# Side-chain replacements in a nanobody against a SpoOB domain protein

The target was a SpoOB alpha-helical domain-containing protein from unclassified Bacillota.

Target sequence: MRRVLELQDLLEVLRVQRHDFLNHLQVISGLLQLKRYDGAFAYIQQVGEELGRAGSTARLGCPEIVAVILTSELAASKKGVQINVEISTDFEKGLMSAFAVAEIVRDMLNTAISLVEVSAGAKGCIDFEIMQKDGAYVFQVSFGGSRNTEILAIESSAVFLGEMAGKLKGRFNTGTSADGATVLTLAVPVPDELSVDS

Starting nanobody, numbered sequentially along its chain: QVQLQESGGGLVQAGGSLRLSCAASGRTDRIDATGWFRQAPGKEREFVAAIILGSDSTNYADSVKGRFTISRDNAKNTVYLQMNSLKPEDTAVYYCAAHTKTKSGDQSTYWGQGTQVTVSS

Computed backbone of the complex, before any changes:
């Protein structure tokens, strides 16, 4: 199976982050040179908010999932796509087979990045959520797109990723939200807790 | 890179049958799904049928279920669409499409040039 956590991909994320930081400094410098002090201040606040959100993701207790999020955000940004990440678990009970789970999640996000609709002048938008529910960690990817042209990718993903999820004693499902968005869901069991009456 | 060539289109009377073929060439080892789409004049391109090459699972648009059958010949890298009980509403340009996935996870869809199917009443 392929490496979703290749060192080369992570090094590229770091290089792009450094470049973006330097670019932010150049924008700030330019605004100061033009004496647009209110604009410079607003820009600094905006950058600070963006970096705060990134730091929250990095504190997640599963580095394989963090790596997938970071590399997927980079891949999405190259195609004008934003990934909105919401995480409501810190994996306190651990994530069994974390590399295998990360591989499935990477494929889910790649499918969404490939299929999400990008209108002229607007970014495509993918919602990615990680939660813990009913004894499972649930990874959910939602996106809007052309239903007719995405069928091949979704059907292939459902077969392939369903087989991979089954090997993890999990489930992979595809569906449509009430708003018509495509939804991809992976559920994997939380590692067994000792659940005895003692 | 994948190239797709459709064949088998033409004119047929309502109630008749046609069989479309889609021959794939190039990097066919990366194809994981093949399907048929169609576009009638003035309409958006719509899904008709798909086959997943690893499992041979199939899926059909509701408008063609029971009348159309997608199949493949592993040895020839060719996918077929058998169209039976054709209706004037089936008149369209039919496109073959192939979905590929690289080892890095990049996904692409490749399209043929299309073949005209005309169903006369």
């Amino acid at each position: 199976m392929r490496r979703v956590l290749e060192l080369q991909d992570l090094l590229e994320v770091l290089r792009v982050q450094r470049h973006d930081f330097l670019n932010h400094l150049q924008v700030i410098s330019g605004l100061l040179q033009l004496k647009r002090y209110d604009g410079a201040f607003a820009y600094i606040q905006q950058v600070g908010e963006e970096l705060g959100r990134a730091g929250s993701t990095a504190r997640l207790g599963c580095p394989e999932i963090v790596a997938v999020i970071l590399t997927s955000e980079l891949a999405a940004s190259k195609k004008g796509v934003q990934i909105n990440v919401e995480i409501s678990t810190d994996f306190e009970k651990g994530l069994m087979s974390a590399f295998a789970v990360a591989e499935i999640v990477r494929d889910m996000l790649n499918t969404a990045i490939s299929l999400v609709e990008v209108s002229a002048g607007a970014k495509g938008c993918i919602d990615f959520e990680i939660m813990q529910k009913d004894g499972a960690y649930v990874f959910q990817v939602s996106f809007g797109g052309s239903r007719n042209t995405e069928i091949l990718a979704i059907e292939s993903s459902a077969v392939f990723l369903g087989e991979m999820a089954g090997k993890l004693k999990g489930r992979f499902n595809t569906g449509t939200s009430a708003d018509g968005a495509t939804v991809l869901t992976l559920a994997v069991p939380v590692p067994d807790e000792l659940s005895v009456d003692s | 890179q994948v190239q797709l060539q459709e064949s088998g289109g033409g004119l047929v009377q309502a109630g008749g049958s046609l069989r479309l073929s889609c021959a794939a060439s190039g990097r066919t080892d990366r194809i994981d799904a093949t399907g048929w789409f169609r576009q009638a004049p003035g309409k958006e391109r719509e899904f008709v049928a798909a086959i997943i090459l690893g499992s041979d699972s199939t899926n059909y648009a509701d408008s063609v279920k029971g009348r159309f059958t997608i199949s493949r010949d592993n040895a020839k890298n060719t996918v077929y669409l058998q169209m039976n009980s054709l209706k004037p509403e089936d008149t369209a340009v039919y496109y073959c499409a192939a979905h590929t996935k690289t080892k890095s996870g990049d996904q692409s869809t490749y399209w043929g040039q299309g073949t005209q199917v005309t169903v006369s009443s």

Every structure and outcome here was computed, and none was measured.

## 1. Trial at position 109

Replacing T with I at position 109, in the binder's CDR3, was predicted to be damaging. T109 had made no steady target contact, and the variant could not be placed reliably, so the contacts offered no explanation.

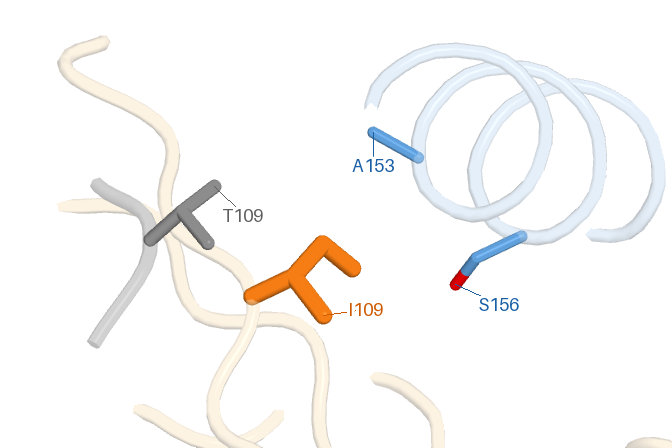
T to I at position 109 near target A153 and S156, with the old side chain gray, the new one orange and target residues blue. Each close-up shows one of several predicted models, with close polar atoms joined by dashes; the text counts only contacts that most of the models share.

## 2. Trial at position 105

G to W at position 105, in CDR3, was predicted to be tolerated. Glycine had only grazed target N110, whereas tryptophan lay against target D107 and N110. The extra contact brought no clear gain, and the starting design remained the incumbent.

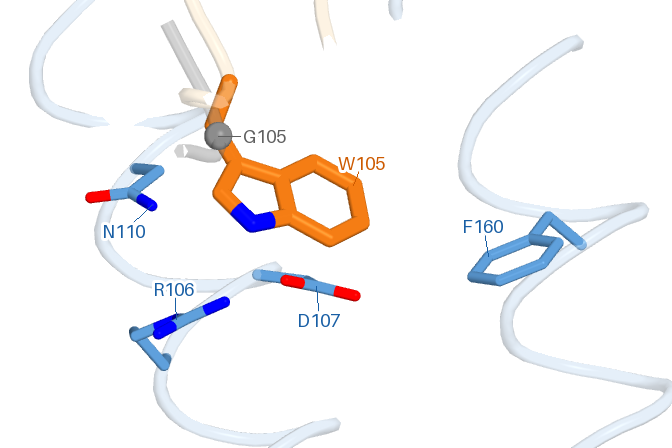
G to W at position 105, with target R106, D107, N110 and F160.

## 3. Trial at position 35

The prediction for G to V at position 35, by CDR1, was that it would be damaging. Glycine had brushed target L152, and valine left the binding pose uncertain. There may have been too little room for a branched side chain.

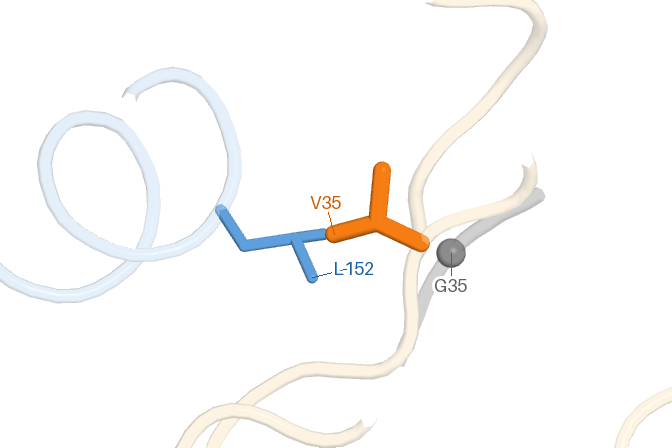
G to V at position 35, overlaid on the earlier pose beside target L152.

## 4. Trial at positions 55 and 104

Together, S to G at position 55 (CDR2) and S to R at position 104 (CDR3) were predicted to be advantageous. Position 55 gave up a faint contact with target V159. Where S104 had skimmed target R106 and N110, arginine formed salt bridges with target E6 and D9 and a backbone hydrogen bond with R106.

Those attractions plausibly outweighed the nearby positive charge of R106, although neither replacement was tested alone. Both entered the incumbent.

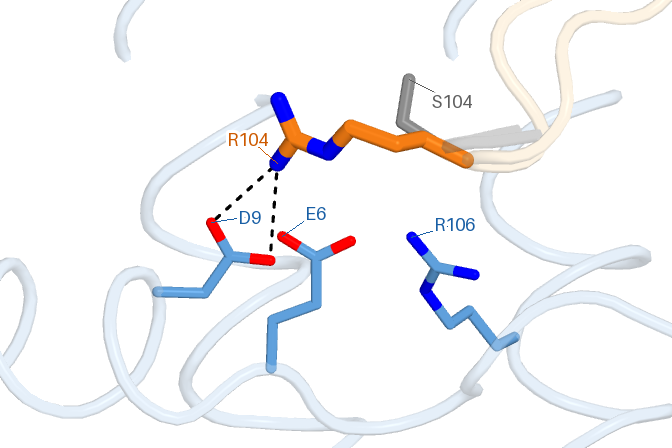
S to R at position 104, with target E6, D9 and R106.

## 5. Trial at positions 33 and 101

A to H at position 33 (CDR1) with K to Q at position 101 (CDR3) was predicted to be severely damaging. A33 had rested on target L152, and K101 had formed a salt bridge with target D107. No dependable pose emerged, so crowding by histidine and loss of the charge both remained possible causes.

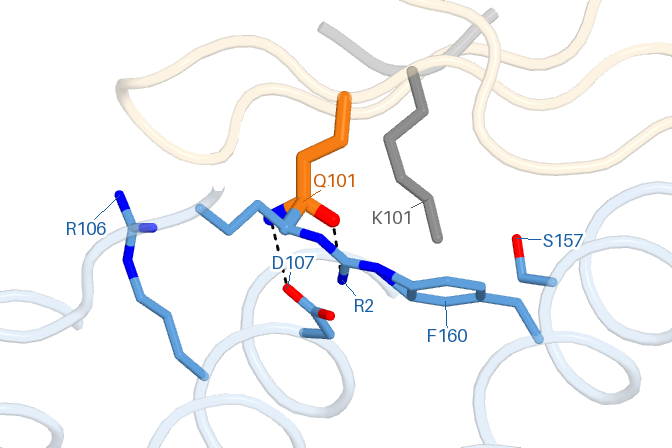
K to Q at position 101, with target residues including R106, D107 and F160.

## 6. Trial at positions 35 and 52

Combining G to Y at position 35 with I to L at position 52 (CDR2) was predicted to be highly damaging. I52 had covered target E155, S156 and V159, but the variant's placement was uncertain. Tyrosine may have aggravated the crowding suspected with valine, while leucine's share was unknown.

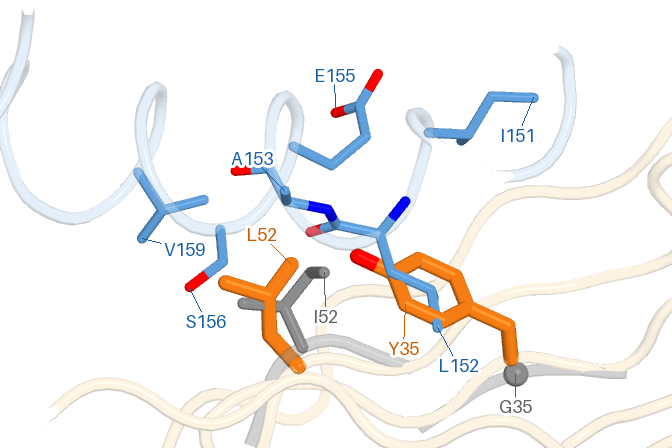
G to Y at position 35 and I to L at position 52, overlaid on the earlier pose near target L152, E155, S156 and V159.

## 7. Trial at positions 57 and 104

S to Y at position 57 (CDR2) and R to Y at position 104 were jointly predicted to be tolerated. Y57 turned a slight touch on target V159 into real packing, while Y104 gave up both salt bridges and only grazed target E6, R106 and N110. A hydrophobic gain may have offset an electrostatic loss. The incumbent stayed.

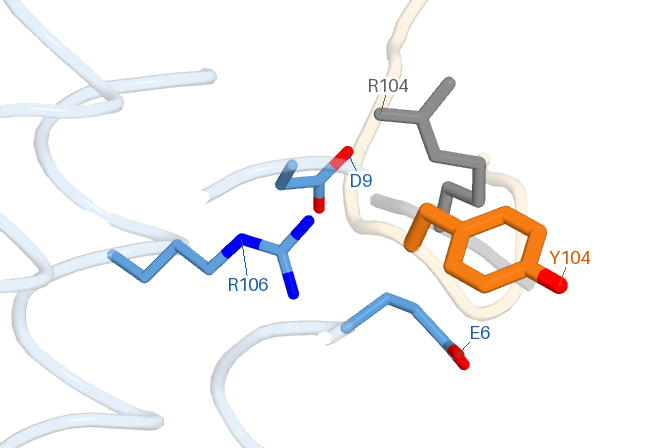
R to Y at position 104, with target E6, D9 and R106.

## 8. Trial at positions 35 and 104

G to D at position 35 plus R to L at position 104 was predicted to be very damaging. No trustworthy pose was found. Leucine could not reproduce the salt bridges to target E6 and D9, and aspartate probably put a charge near hydrophobic target L152. The preceding trial had survived losing R104, which cast some suspicion on position 35.

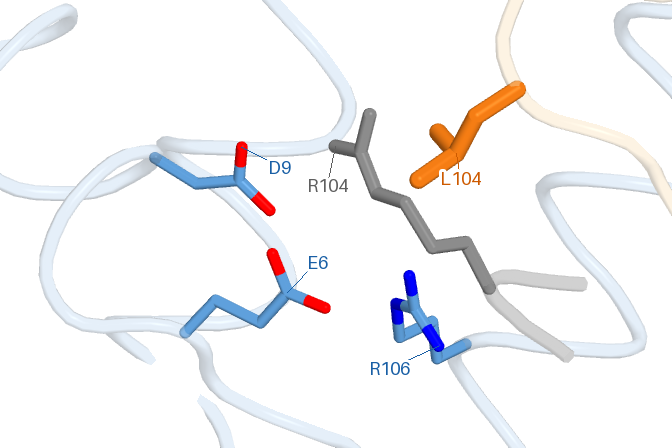
R to L at position 104, overlaid on the earlier pose with target E6, D9 and R106.

## 9. Trial at positions 101 and 104

K to N at position 101 alongside R to S at position 104 was predicted to be damaging. The replacements removed the positive charges that had paired with target D107, E6 and D9, and the pose became unreliable. Short, neutral side chains probably served these acidic partners poorly.

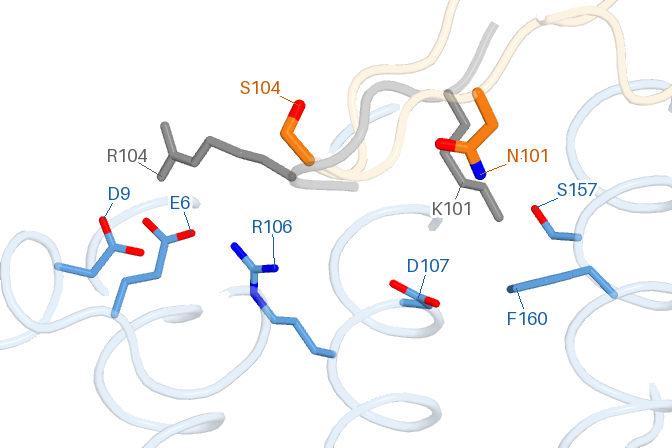
K to N at position 101 and R to S at position 104, with target residues including E6, D9 and D107.

## 10. Trial at positions 32 and 109

D to R at position 32 (CDR1) with T to I at position 109 was predicted to be strongly advantageous. R32 kept the hydrogen bond to target S156, added a salt bridge with target D107 and lay against target F160. I109 only brushed target L115, T149 and A153. Binder I52 also gained contact with F160, and binder H99 packed against and hydrogen-bonded to S156.

Arginine seemed the likelier contributor, since I109 alone had been damaging in the starting design, but it was never isolated. The pair joined the incumbent.

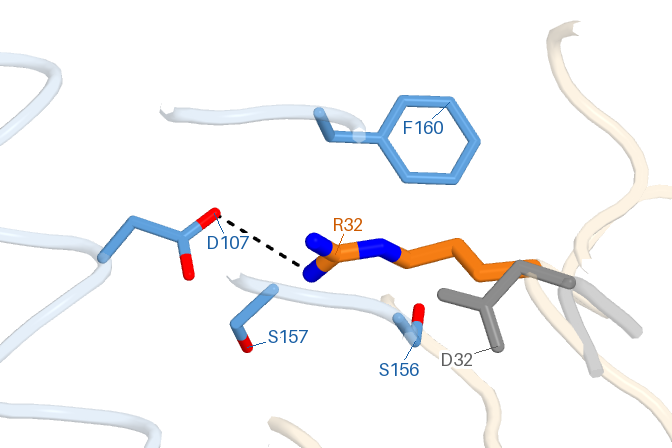
D to R at position 32, with target D107, S156, S157 and F160.

## 11. Trial at position 105

G to R at position 105 was predicted to be severely damaging. Arginine preserved the backbone hydrogen bond to target N110 and formed salt bridges with target E103 and D107, but sat near positive target R106. Binder R32 and Q107 lost their salt bridge and side-chain hydrogen bond, respectively, to D107, and Q107 stopped packing on N110. Because tryptophan had been tolerated earlier, repulsion and competition for D107 seemed likelier causes than bulk alone.

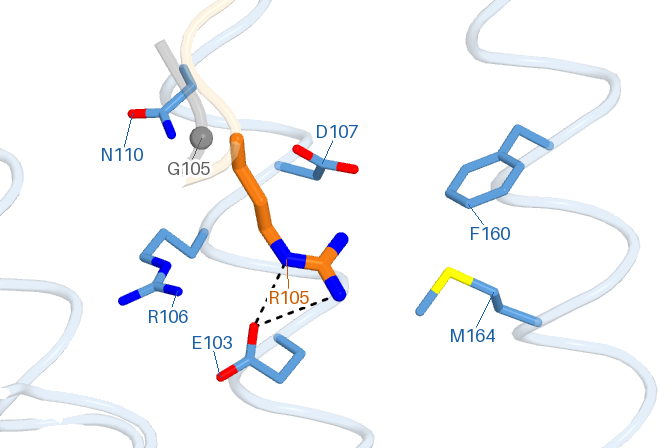
G to R at position 105, with target residues including E103, R106, D107 and N110.

## 12. Trial at positions 99 and 101

H to Y at position 99 and K to V at position 101, both in CDR3, were predicted to be highly damaging as a pair. Tyrosine still covered target L152, A153 and S156 but lacked histidine's hydrogen bond to S156. Valine lost the salt bridge to target D107, and binder Q107 traded a hydrogen bond with D107 for one with target S114. Any of these losses could have contributed.

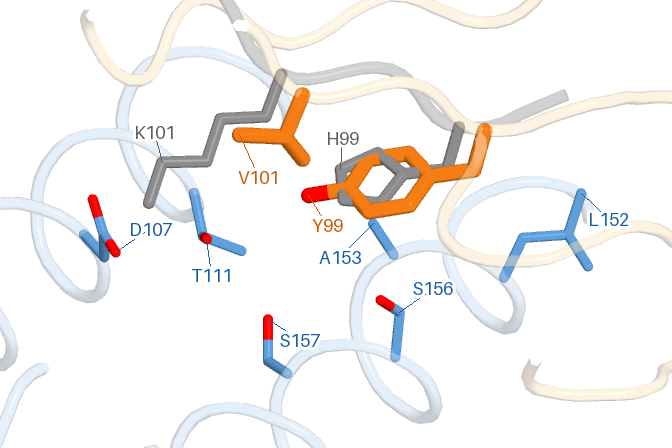
H to Y at position 99 and K to V at position 101, with target residues including D107, L152, A153 and S156.

## 13. Trial at position 32

Replacing R with E at position 32 was predicted to be very damaging. Arginine had engaged target D107, S156 and F160, whereas the glutamate variant had no credible pose. Like the original aspartate, glutamate probably suited the neighbourhood of acidic D107 less well.

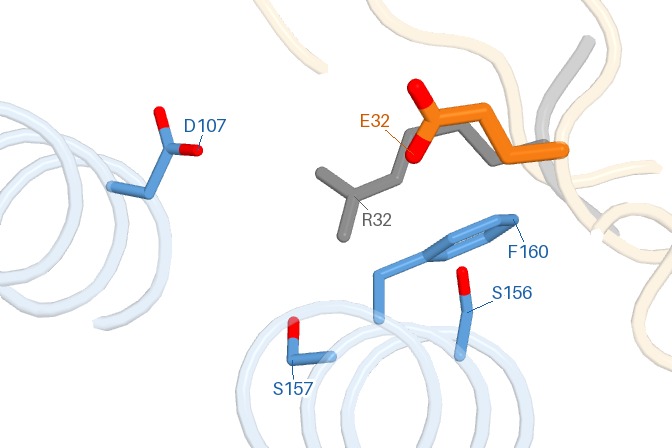
R to E at position 32, with target D107, S156, S157 and F160.

## 14. Trial at positions 59 and 105

N to D at position 59 (CDR2) with G to M at position 105 was predicted to be damaging. A hydrogen bond to target E155 became a close approach of like charges. M105 lost the backbone bond to target N110 and met target A75, suggesting a shifted pose. Binder T102, S108 and I109 gained contacts, but these apparently did not compensate for the repulsion or for binder K101 and Q107 releasing target D107.

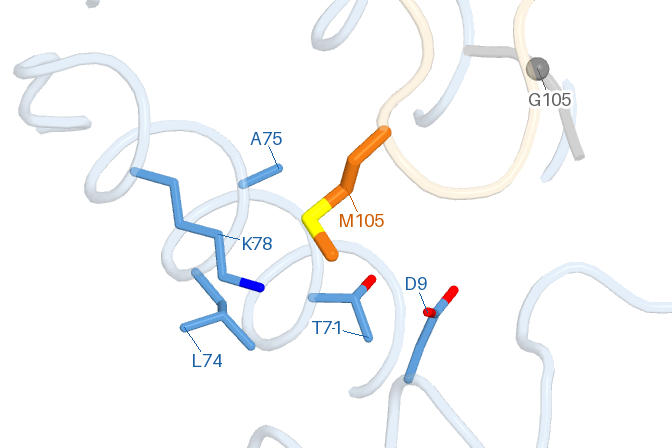
G to M at position 105 near target L74, A75 and K78, with the old binder overlaid on the new pose.

## 15. Trial at position 99

On its own, H to Y at position 99 was predicted to be severely damaging. Packing on target L152, A153 and S156 again survived without the hydrogen bond. Although binder Q107 gained contact with target S114, binder R32, I52 and R104 lost interactions with target D107, F160 and D9, respectively. The larger ring may have unsettled the wider interface, and it could have accounted for trial 12 by itself.

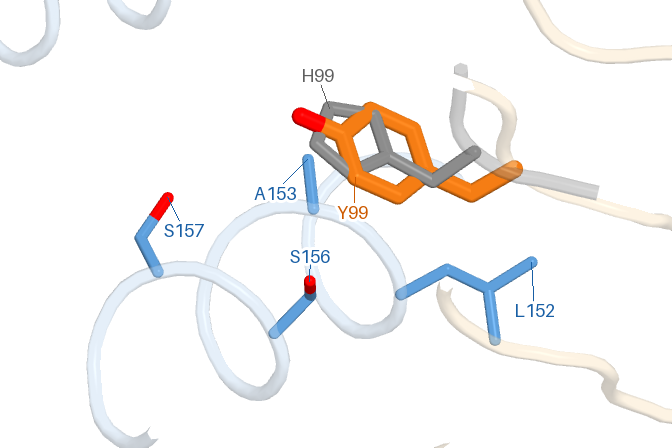
H to Y at position 99, with target L152, A153, S156 and S157.

## 16. Trial at position 54

G to L at position 54, in CDR2, was predicted to be advantageous. Glycine had scarcely reached target F160, while leucine nestled against target V159, F160 and E163. It probably covered exposed hydrophobic surface on that helix, and the variant became the incumbent.

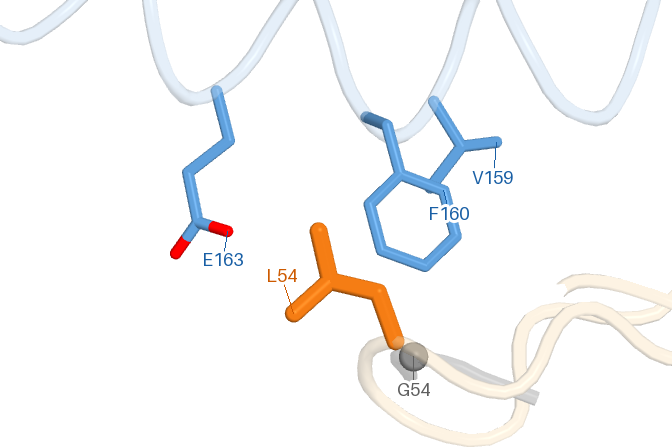
G to L at position 54, with target V159, F160 and E163.

## What the predictions favor

The best design carried R32, L54, G55, R104 and I109. It had a confidently modelled interface and was predicted to be strongly advantageous over the start.

Final sequence: QVQLQESGGGLVQAGGSLRLSCAASGRTDRIRATGWFRQAPGKEREFVAAIILLGDSTNYADSVKGRFTISRDNAKNTVYLQMNSLKPEDTAVYYCAAHTKTKRGDQSIYWGQGTQVTVSS

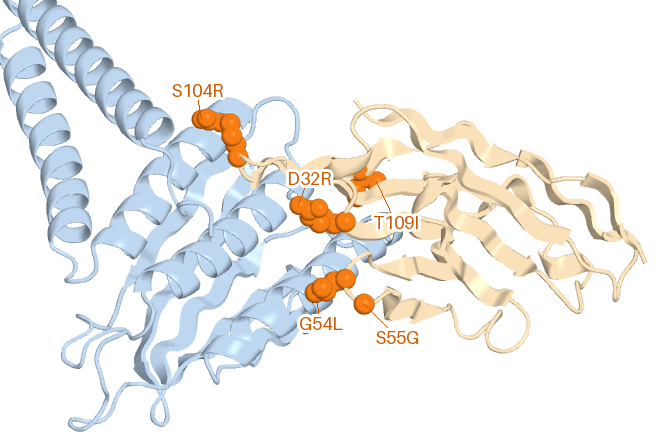
The final complex, with the target pale blue, the binder pale orange and side chains that differ from the start as orange spheres.

The predictions favored hydrophobic cover along the target's helical stretch from T149 to F160. Binder I52 and L54 covered V159 and F160, binder A33 and F37 met L152, and framework F47 and W111 met I151 and T149. Binder H99 and N59 supplied hydrogen bonds to target S156 and E155.

The target's acidic patch appeared to suit well-placed positive charges, with binder K101 at D107 and R104 at E6 and D9, supported by hydrogen bonds from binder Q107 to target D107 and T111. Arginine was favored at position 32, although the final model retained only its packing on target F160.

The predictions argued against acid at binder position 32, tyrosine at 99 and arginine at 105, and for keeping glycine at 35. Acid at 59 and loss of lysine at 101 also looked unfavorable, though both were tested only alongside other replacements.